# An Antibody Fv Against a UPF0033 Domain Protein

The target was a UPF0033 domain-containing protein from unclassified Candidatus Rokubacteria: MDSPHQVLDCRDELCPGPVIKVAKTLKTLGLNQVLEVHATDPGVVPDMEALAKQTGQQILEVVQEPDRTRILIRRLR

The starting antibody Fv was: VH: DVQLKQSGPGLVQPSQSLSITCTVSGFSLSSYRFHWVRQSPGKGLEWLGVIERDGSPAYNAAFISRLTISKDNSKSQVFFKMNSLQANDTGIYYCGRVGVFWGIDYWGQGTSVTVSS VL: DIQMTQTTSSLSASLGDRVTISCRASQDIDDGLNWYQQKPDGTVKLLIYYADDLQSGVPSRFSGSGSGTDYSLTISNLEQEDIATYFCQQAYSLSMTFGGGTKLEIK

Structure prediction before any mutation:
């Protein structure tokens, strides 16, 4: 399990806020570095899957917790 | 090939209802959100509402009292109905598939609507 | 609502020219900005997403730039098929809004 290089808090944000933040933050990471996203929007997982597919990144893990969703994304491009 | 094909009338009498069906192909309707947007001479492009992947709609506050958006995933169709049309509702109405950056990455061909007396 | 302003409503240019269309947001939209082309027959397509990313199938003579509140669409080497109206759209909030459009004509 890869440790995240950075954690990004998107809790209490609605679409499209988390996508914009994640896209911007991924550009600051090095290749193969991992971003951990925290979110509460019910639509966030499909949104991150679509973002990863469109931009060529990799979803490593999605963890549902009682008060948040955690998504690990590895930058490949 | 991704396609969005719109049906619907061109001429509507005042106070009548407008119904448009957007039939999609080349992708699964259940995997995407859909916007409805119109273009009018007075207000340009105007967002009307969206239908979420799970079928839950959200509407522009100015239209919420007379607008209904729904869909049928098994028929690959998104439905638009707006009641109580008046002359200033004249314009071109579009359905659009929502891309990852909240943009409309594929547009229907548009439905030209004229509201006349 | 976030207001999107395109101060130039129409623009004339010659084939081969380079043109720039401006768009300003009423607040910082953090690169959440899309550009659309509407042809005279009413067909609309996405050109640029996320301020400067080129949509698949769009010619490379189109490019986007800007940040914060100020964004631009540049068309290099204008071609006859570029006769269209160009719209910006903020993708920062749930309730999207559009600029008023810039109609491009070839003289």
């Amino acid at each position: 399990m890869d440790s995240p290089h950075q954690v990004l808090d998107c809790r209490d944000e609605l679409c499209p806020g988390p996508v914009i933040k994640v896209a911007k933050t991924l550009k600051t990471l090095g290749l193969n570095q991992v971003l951990e996203v925290h979110a509460t929007d019910p639509g966030v997982v499909p949104d991150m899957e679509a973002l990863a597919k469109q931009t060529g990144q990799q979803i490593l893990e999605v963890v549902q917790e009682p008060d948040r969703t955690r998504i690990l994304i590895r930058r490949l491009r | 090939d991704v396609q969005l094909k719109q049906s619907g009338p061109g001429l509507v009498q005042p106070s009548q209802s407008l119904s448009i069906t957007c039939t999609v192909s080349g992708f699964s309707l259940s995997s995407y959100r859909f916007h409805w947007v119109r273009q009018s001479p007075g207000k340009g492009l105007e967002w009307l509402g969206v239908i979420e992947r799970d079928g839950s709609p959200a509407y522009n506050a100015a239209f919420i009292s007379r607008l209904t958006i729904s869909k049928d995933n098994s028929k690959s169709q998104v439905f638009f109905k707006m009641n109580s049309l008046q002359a200033n509702d004249t314009g071109i109405y579009y359905c659009g598939r929502v891309g990852v950056f909240w943009g409309i990455d594929y547009w229907g061909q548009g439905t030209s609507v004229t509201v006349s007396s | 609502d976030i207001q999107m302003t395109q101060t130039t409503s129409s623009l004339s240019a010659s084939l081969g020219d380079r043109v720039t269309i401006s768009c300003r947001a009423s607040q910082d939209i953090d690169d959440g900005l899309n550009w659309y082309q509407q042809k005279p027959d009413g067909t609309v397509k996405l050109l640029i997403y996320y301020a400067d990313d080129l949509q698949s199938g769009v010619p490379s003579r189109f490019s986007g730039s800007g940040s914060g509140t100020d964004y631009s669409l540049t068309i290099s080497n204008l071609e006859q098929e570029d006769i269209a109206t160009y719209f910006c759209q903020q993708a920062y909030s749930l309730s999207m809004t559009f600029g008023g459009g810039t109609k491009l004509e070839i003289k």

The site comprised a loop bearing C15 and P16 and two helical stretches, G17 to K27 and P46 to T55. At the outset, heavy CDR3 lay against its nonpolar residues, heavy R33 and heavy R53 formed salt bridges with D47, and the light chain covered I20, K24 and K27.

Numbering runs sequentially along each chain. Antibody residues are marked heavy or light, and unmarked residues are the target's. Every structure and binding verdict here was computed rather than measured. Each step began from the working design, the best one so far.

## The CDR3 loops and the target's P16

Step 1 made the swaps heavy W102->F / light Y92->L. The tryptophan had rested on C15 and P16, while the tyrosine only grazed P16. The pair was predicted to bind better and became the working design. Heavy F102 kept both loop contacts and added V19, light L92 brushed P16, G17 and I20, and heavy F101 traded V19 for T55. Smaller side chains may have eased the fit, though neither swap could be credited alone.

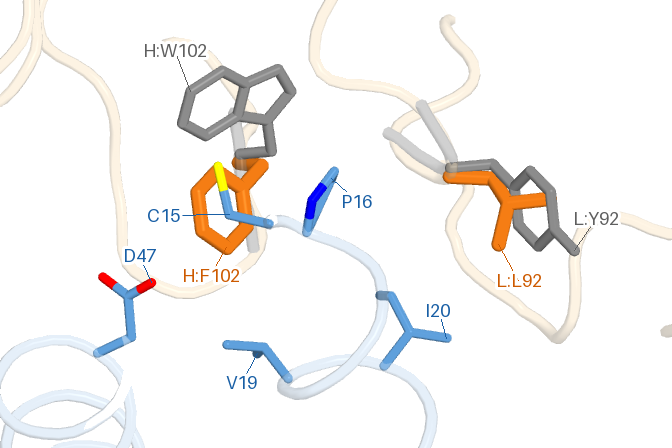
Heavy W102->F / light Y92->L beside C15, P16, V19, I20 and D47, with old side chains gray, new ones orange and target residues blue. Dashes in these pictures mark polar contacts in a single prediction; the text follows the consensus of the predictions, so the two can differ.

Step 2 tried heavy G103->S / light L92->Y. The glycine had no lasting target contact, and the leucine lightly touched P16, G17 and I20. By the model, this variant was far less likely to bind. It could not be placed reliably on the target, so no contacts were available to explain the loss.

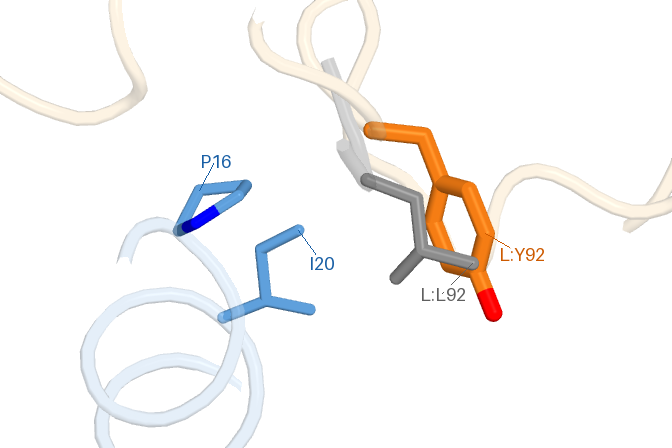
Light L92->Y near P16 and I20.

## The helix bearing D47 and Q54

In step 3, heavy R33->K / light Y49->M altered a salt-bridge partner of D47 and a framework residue hydrogen-bonded to Q54. The combination was predicted to be very harmful. The lysine merely grazed C15, the methionine lay against Q54, and the V19 contact passed from heavy F102 to heavy F101. Losing both polar interactions together may have been the cost.

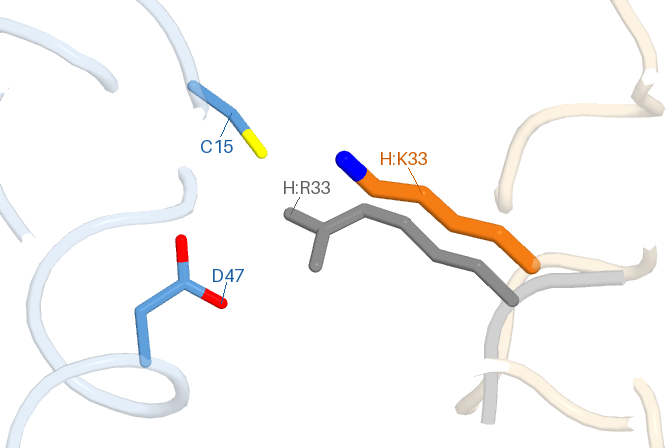
Heavy R33->K with C15 and D47.

## The glycine of heavy CDR3

Step 4 made heavy G103->S alone, at a position without a persistent target contact. Predicted binding was far worse, and no dependable pose emerged. This swap was thus enough to account for step 2. Glycine permits backbone angles and tight spacing that serine disfavors, and the loop probably needed one or the other.

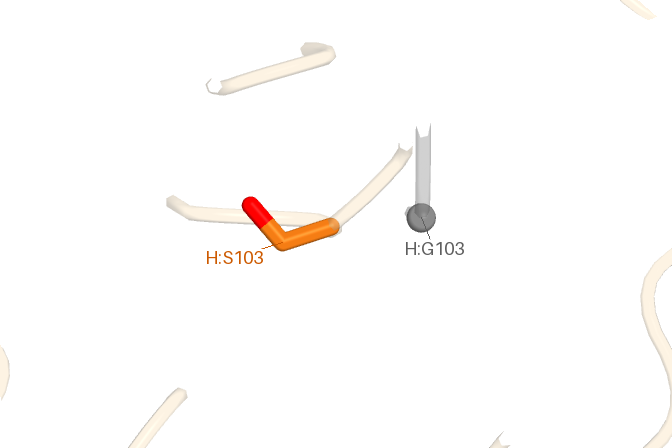
Heavy G103->S, with no target residue near enough to draw.

## Light CDR1 and the target's lysines

Step 5, light D30->Y, replaced an aspartate that formed a salt bridge with K24. The swap was predicted to be helpful and was carried forward. The tyrosine lay against K21 and K24, light D31 and light Y50 gained packing with K24, and light Y50 added a hydrogen bond to the I20 backbone. Light Y49 lost its bond to Q54. Lysine has a long hydrocarbon stem, and covering it with a ring may have been worth more than an exposed charge pair.

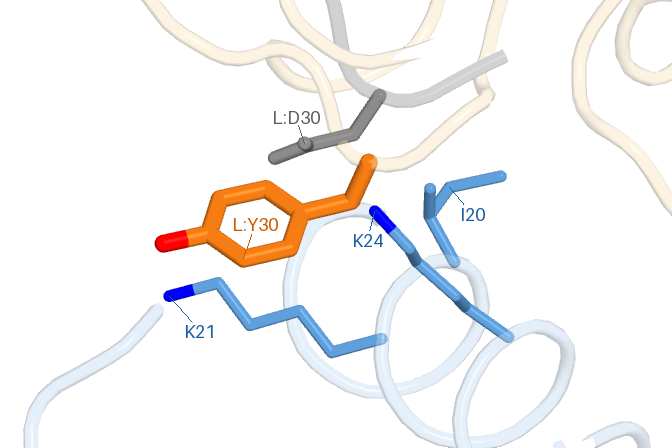
Light D30->Y beside I20, K21 and K24.

## The surfaces around L51 and P16

Step 6 introduced heavy F101->V / light L94->N, where the phenylalanine had met L51 and T55 and the leucine had met P16. The model made binding much less likely. The asparagine still reached P16, but the valine held no steady contact. Heavy F102 also left C15, and light Y50 lost its bond to I20. Reduced nonpolar packing was a plausible cause, with each swap's share unknown.

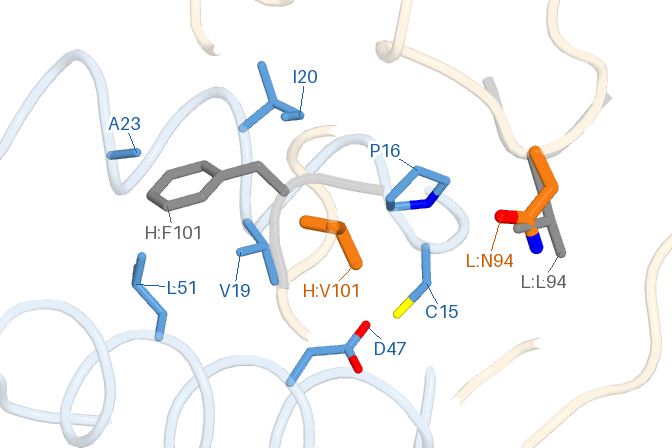
Heavy F101->V / light L94->N among C15, P16, V19, I20, A23, D47 and L51.

The same leucine on P16 changed alone in step 7, light L94->E. The variant was predicted to bind worse. Glutamate only skimmed C15 and P16, and its charge probably suited that nonpolar patch poorly.

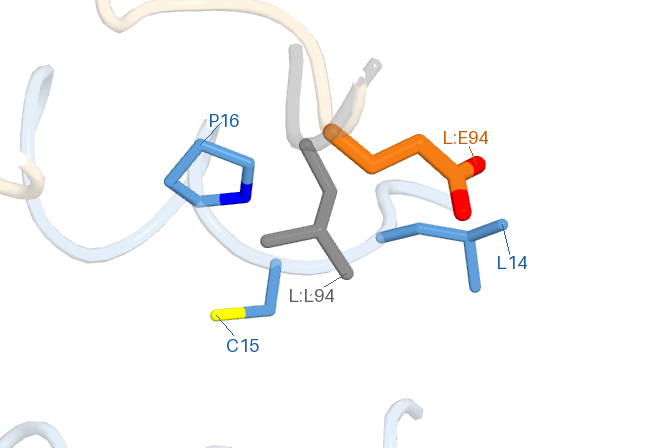
Light L94->E next to L14, C15 and P16.

Step 8 combined heavy V100->L / light D28->N. The valine had sat against A50, L51 and Q54, and the aspartate had just reached K24. Together they were predicted to be harmful swaps. Leucine kept the valine's partners, asparagine drifted off the target, and light D31 formed a salt bridge with K24. These contacts did not clearly explain the decline.

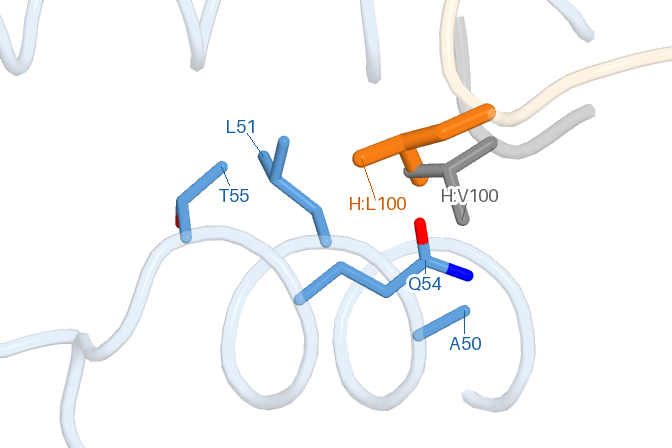
Heavy V100->L facing A50, L51, Q54 and T55.

Step 9, light D28->N / light L94->Q, revisited the faint K24 contact and the leucine on P16. The pair was predicted to be harmless, but offered no gain and was not kept. Glutamine grazed C15 and P16, and asparagine again had no stable partner. K24 gained the bridge to light D31 and lost its packing with light Y50. Tolerance of the asparagine here suggested that the bulkier heavy L100 had caused the loss in step 8.

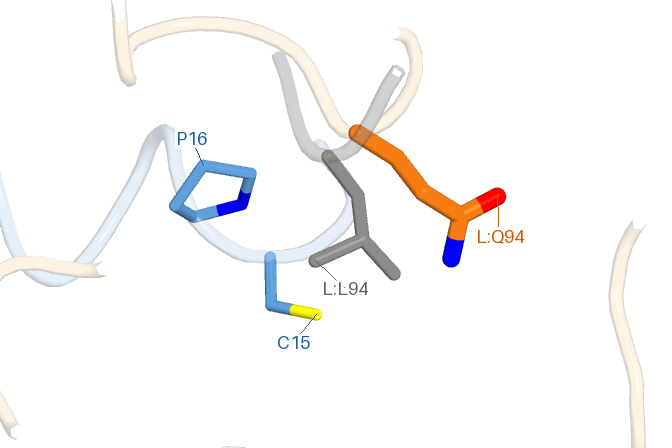
Light L94->Q by C15 and P16.

## Light CDR3 at the start of the G17 helix

Step 10 reversed the first step with heavy F102->W / light L92->Y. The phenylalanine had covered C15, P16 and V19, while the leucine now touched I20 and made a backbone-to-backbone hydrogen bond with G17. Predicted binding hardly changed, and the working design stood. Tryptophan gave up V19, whereas tyrosine kept the bond and lay along G17, I20 and K21. The changes may have offset each other, or mattered less once light Y30 was present.

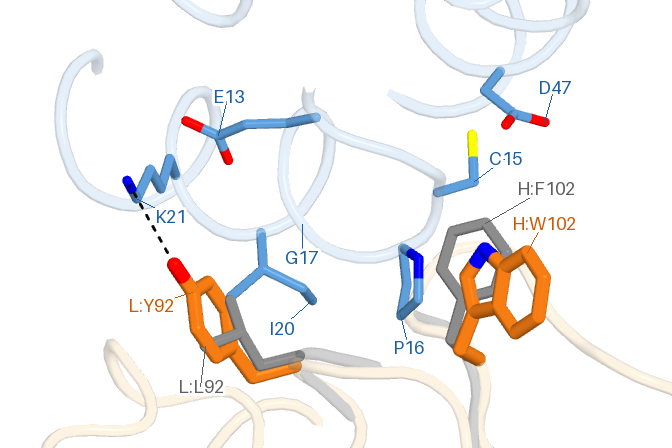
Heavy F102->W / light L92->Y with E13, C15, P16, G17, I20, K21 and D47.

In step 11, heavy F101->S / light L92->Y replaced the ring on L51 and T55 and the leucine at G17 and I20. By the model, the variant was about as likely to bind, and it was set aside. Serine scarcely reached I20, while tyrosine repeated its step 10 contacts and hydrogen-bonded to E13. Light Y50 gained contact with L51 and heavy F102 with I20, but some contacts with C15, K24 and A50 lapsed. This rearrangement may have compensated for the missing ring.

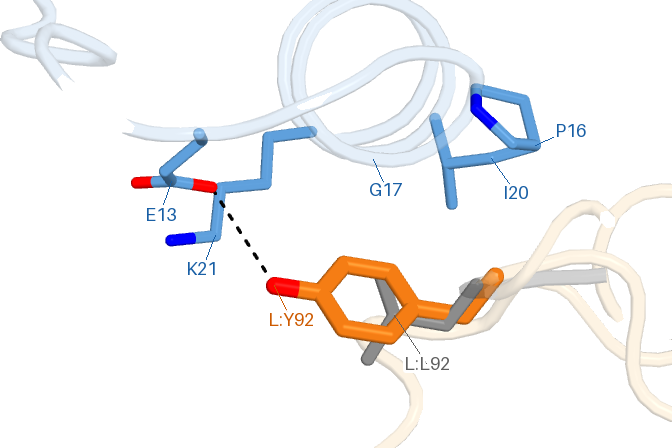
Light L92->Y amid E13, P16, G17, I20 and K21.

Step 12 changed only that leucine at G17 and I20, with light L92->T. The result was predicted to bind far worse. The G17 hydrogen bond disappeared, leaving faint contacts with P16, G17 and I20, and light D31 came off K24. Short, beta-branched threonine probably could not seat the backbone as leucine and tyrosine had.

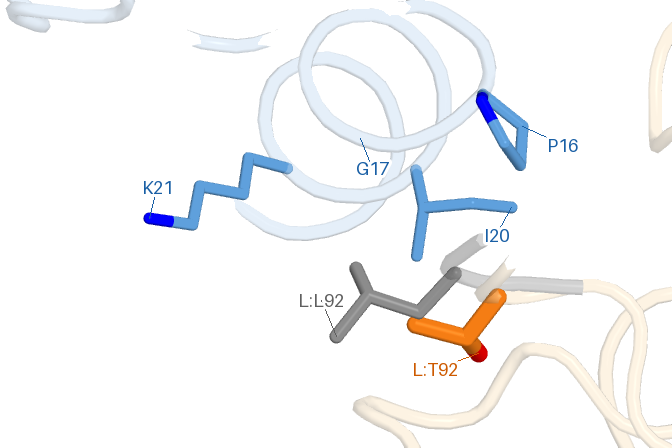
Light L92->T near P16, G17, I20 and K21.

## The CDR1 loops and neighboring aromatic residues

Step 13 paired heavy R33->K / light I29->V. The arginine had bridged to D47, and the isoleucine had brushed I20. These swaps were predicted to be harmless, though neither was adopted. Valine still brushed I20, heavy F102 shifted from C15 to I20, and this time lysine preserved the salt bridge. Step 3 therefore seemed to reflect light Y49->M or the different background more than a strict need for arginine.

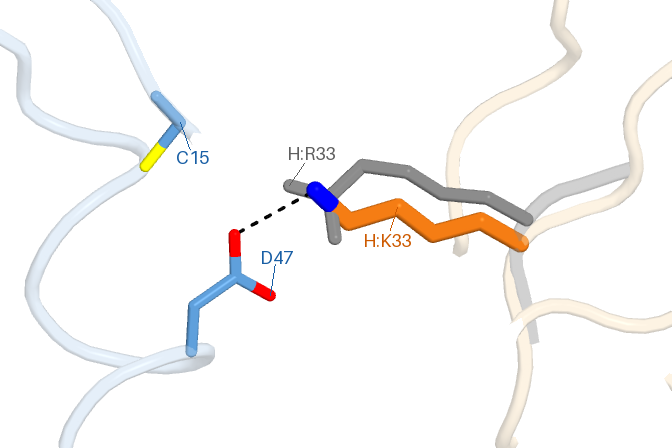
Heavy R33->K alongside C15 and D47.

Step 14, heavy F102->L / light Y30->F, altered the ring on C15, P16 and V19 and the ring on K21 and K24. Binding became far less likely by the model, which found no trustworthy pose. Either the lost aromatic face or the lost hydroxyl could have been responsible.

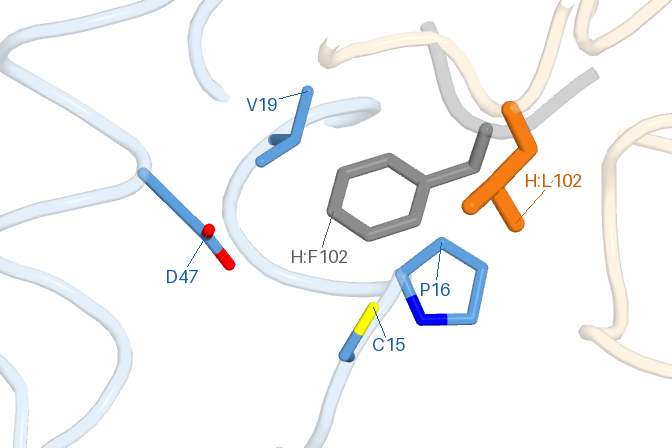
Heavy F102->L with C15, P16, V19 and D47.

Step 15 made heavy S30->T / light L92->Y, changing a serine with no regular target partner and the leucine at G17 and I20. Predicted binding stayed level, so the working design remained. Threonine also stayed clear of the target, tyrosine made the same contacts as in step 11, and heavy F102 lost C15. The added bond to E13 apparently brought no net advantage.

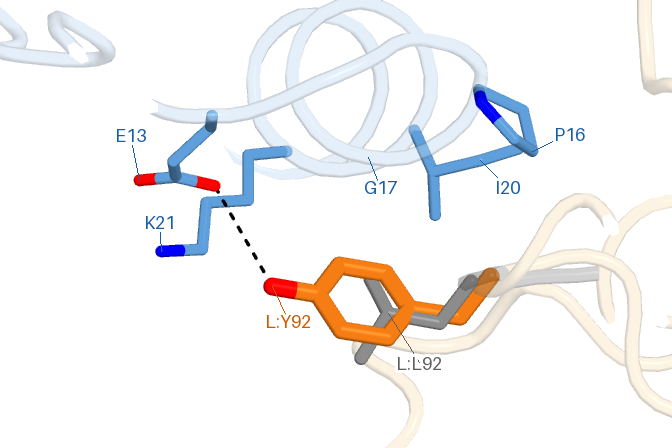
Light L92->Y beside E13, P16, G17, I20 and K21.

## Light CDR2 along the lysine-bearing helix

Step 16 tested light D28->Y / light Y50->W. The aspartate had only grazed K24, but the tyrosine lay across I20, A23, K24 and K27 and hydrogen-bonded to the backbones of I20 and K24. The pair was predicted to be severely harmful, and its placement was uncertain. Tryptophan, larger and lacking the hydroxyl, may have disrupted that close fit, although the other swap could not be excluded.

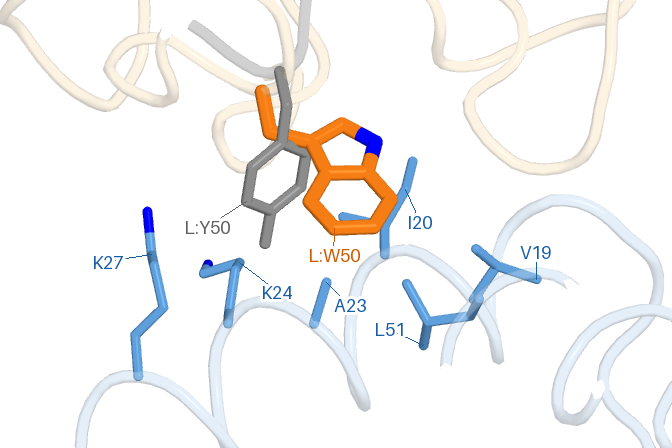
Light Y50->W among V19, I20, A23, K24, K27 and L51.

## Light CDR3 over the target loop

Step 17 introduced light L94->Y / light S95->P. The leucine had rested on P16, and the serine had no sustained contact. This variant was predicted to bind better and became the working design. Tyrosine covered both C15 and P16, proline stayed off the target, and light M96 joined in against P16. Aromatic rings stack well on proline, and light P95 may have stiffened the antibody loop, but their contributions were not separated.

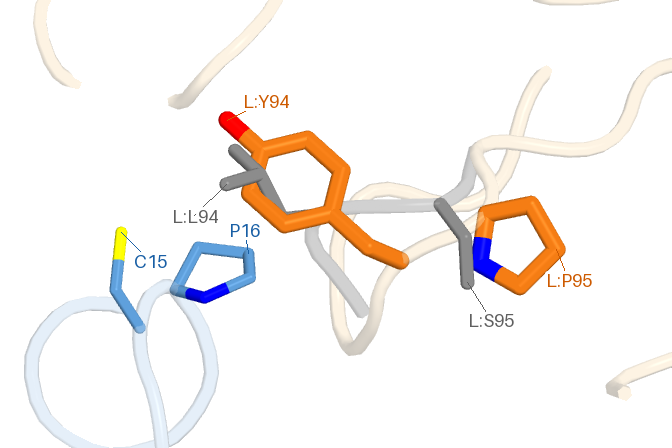
Light L94->Y / light S95->P by C15 and P16.

## The whole interface

The best design carried heavy W102->F / light D30->Y / light Y92->L / light L94->Y / light S95->P. It was predicted to bind far better than the start, with a confidently modelled interface.

Its sequence was: VH: DVQLKQSGPGLVQPSQSLSITCTVSGFSLSSYRFHWVRQSPGKGLEWLGVIERDGSPAYNAAFISRLTISKDNSKSQVFFKMNSLQANDTGIYYCGRVGVFFGIDYWGQGTSVTVSS VL: DIQMTQTTSSLSASLGDRVTISCRASQDIYDGLNWYQQKPDGTVKLLIYYADDLQSGVPSRFSGSGSGTDYSLTISNLEQEDIATYFCQQALSYPMTFGGGTKLEIK

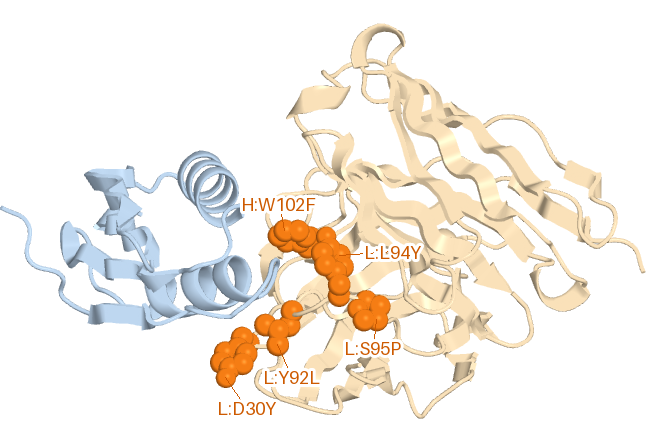
The final complex, with the target pale blue, the antibody pale orange and side chains changed from the start as orange spheres.

The predictions favored aromatic cover for C15 and P16, from phenylalanine or tryptophan at heavy 102 and from light Y94 accompanied by light P95. Along the adjoining helix they favored light Y30 on the lysines, light Y50 with its bonds to the target backbone, and leucine or tyrosine at light 92 to support the G17 bond. Light D52 paired with K27 in the final model. On the other helix, positive residues at heavy 33 and heavy 53 met D47, while compact heavy V100 and aromatic heavy F101 covered L51, although that ring was dispensable in one combination.

The predictions argued most directly against serine in place of heavy G103, threonine at light 92 and glutamate at light 94. With less certainty, because they came in paired swaps, they also disfavored leucine at heavy 100 or heavy 102, valine at heavy 101, methionine at light 49 and tryptophan at light 50.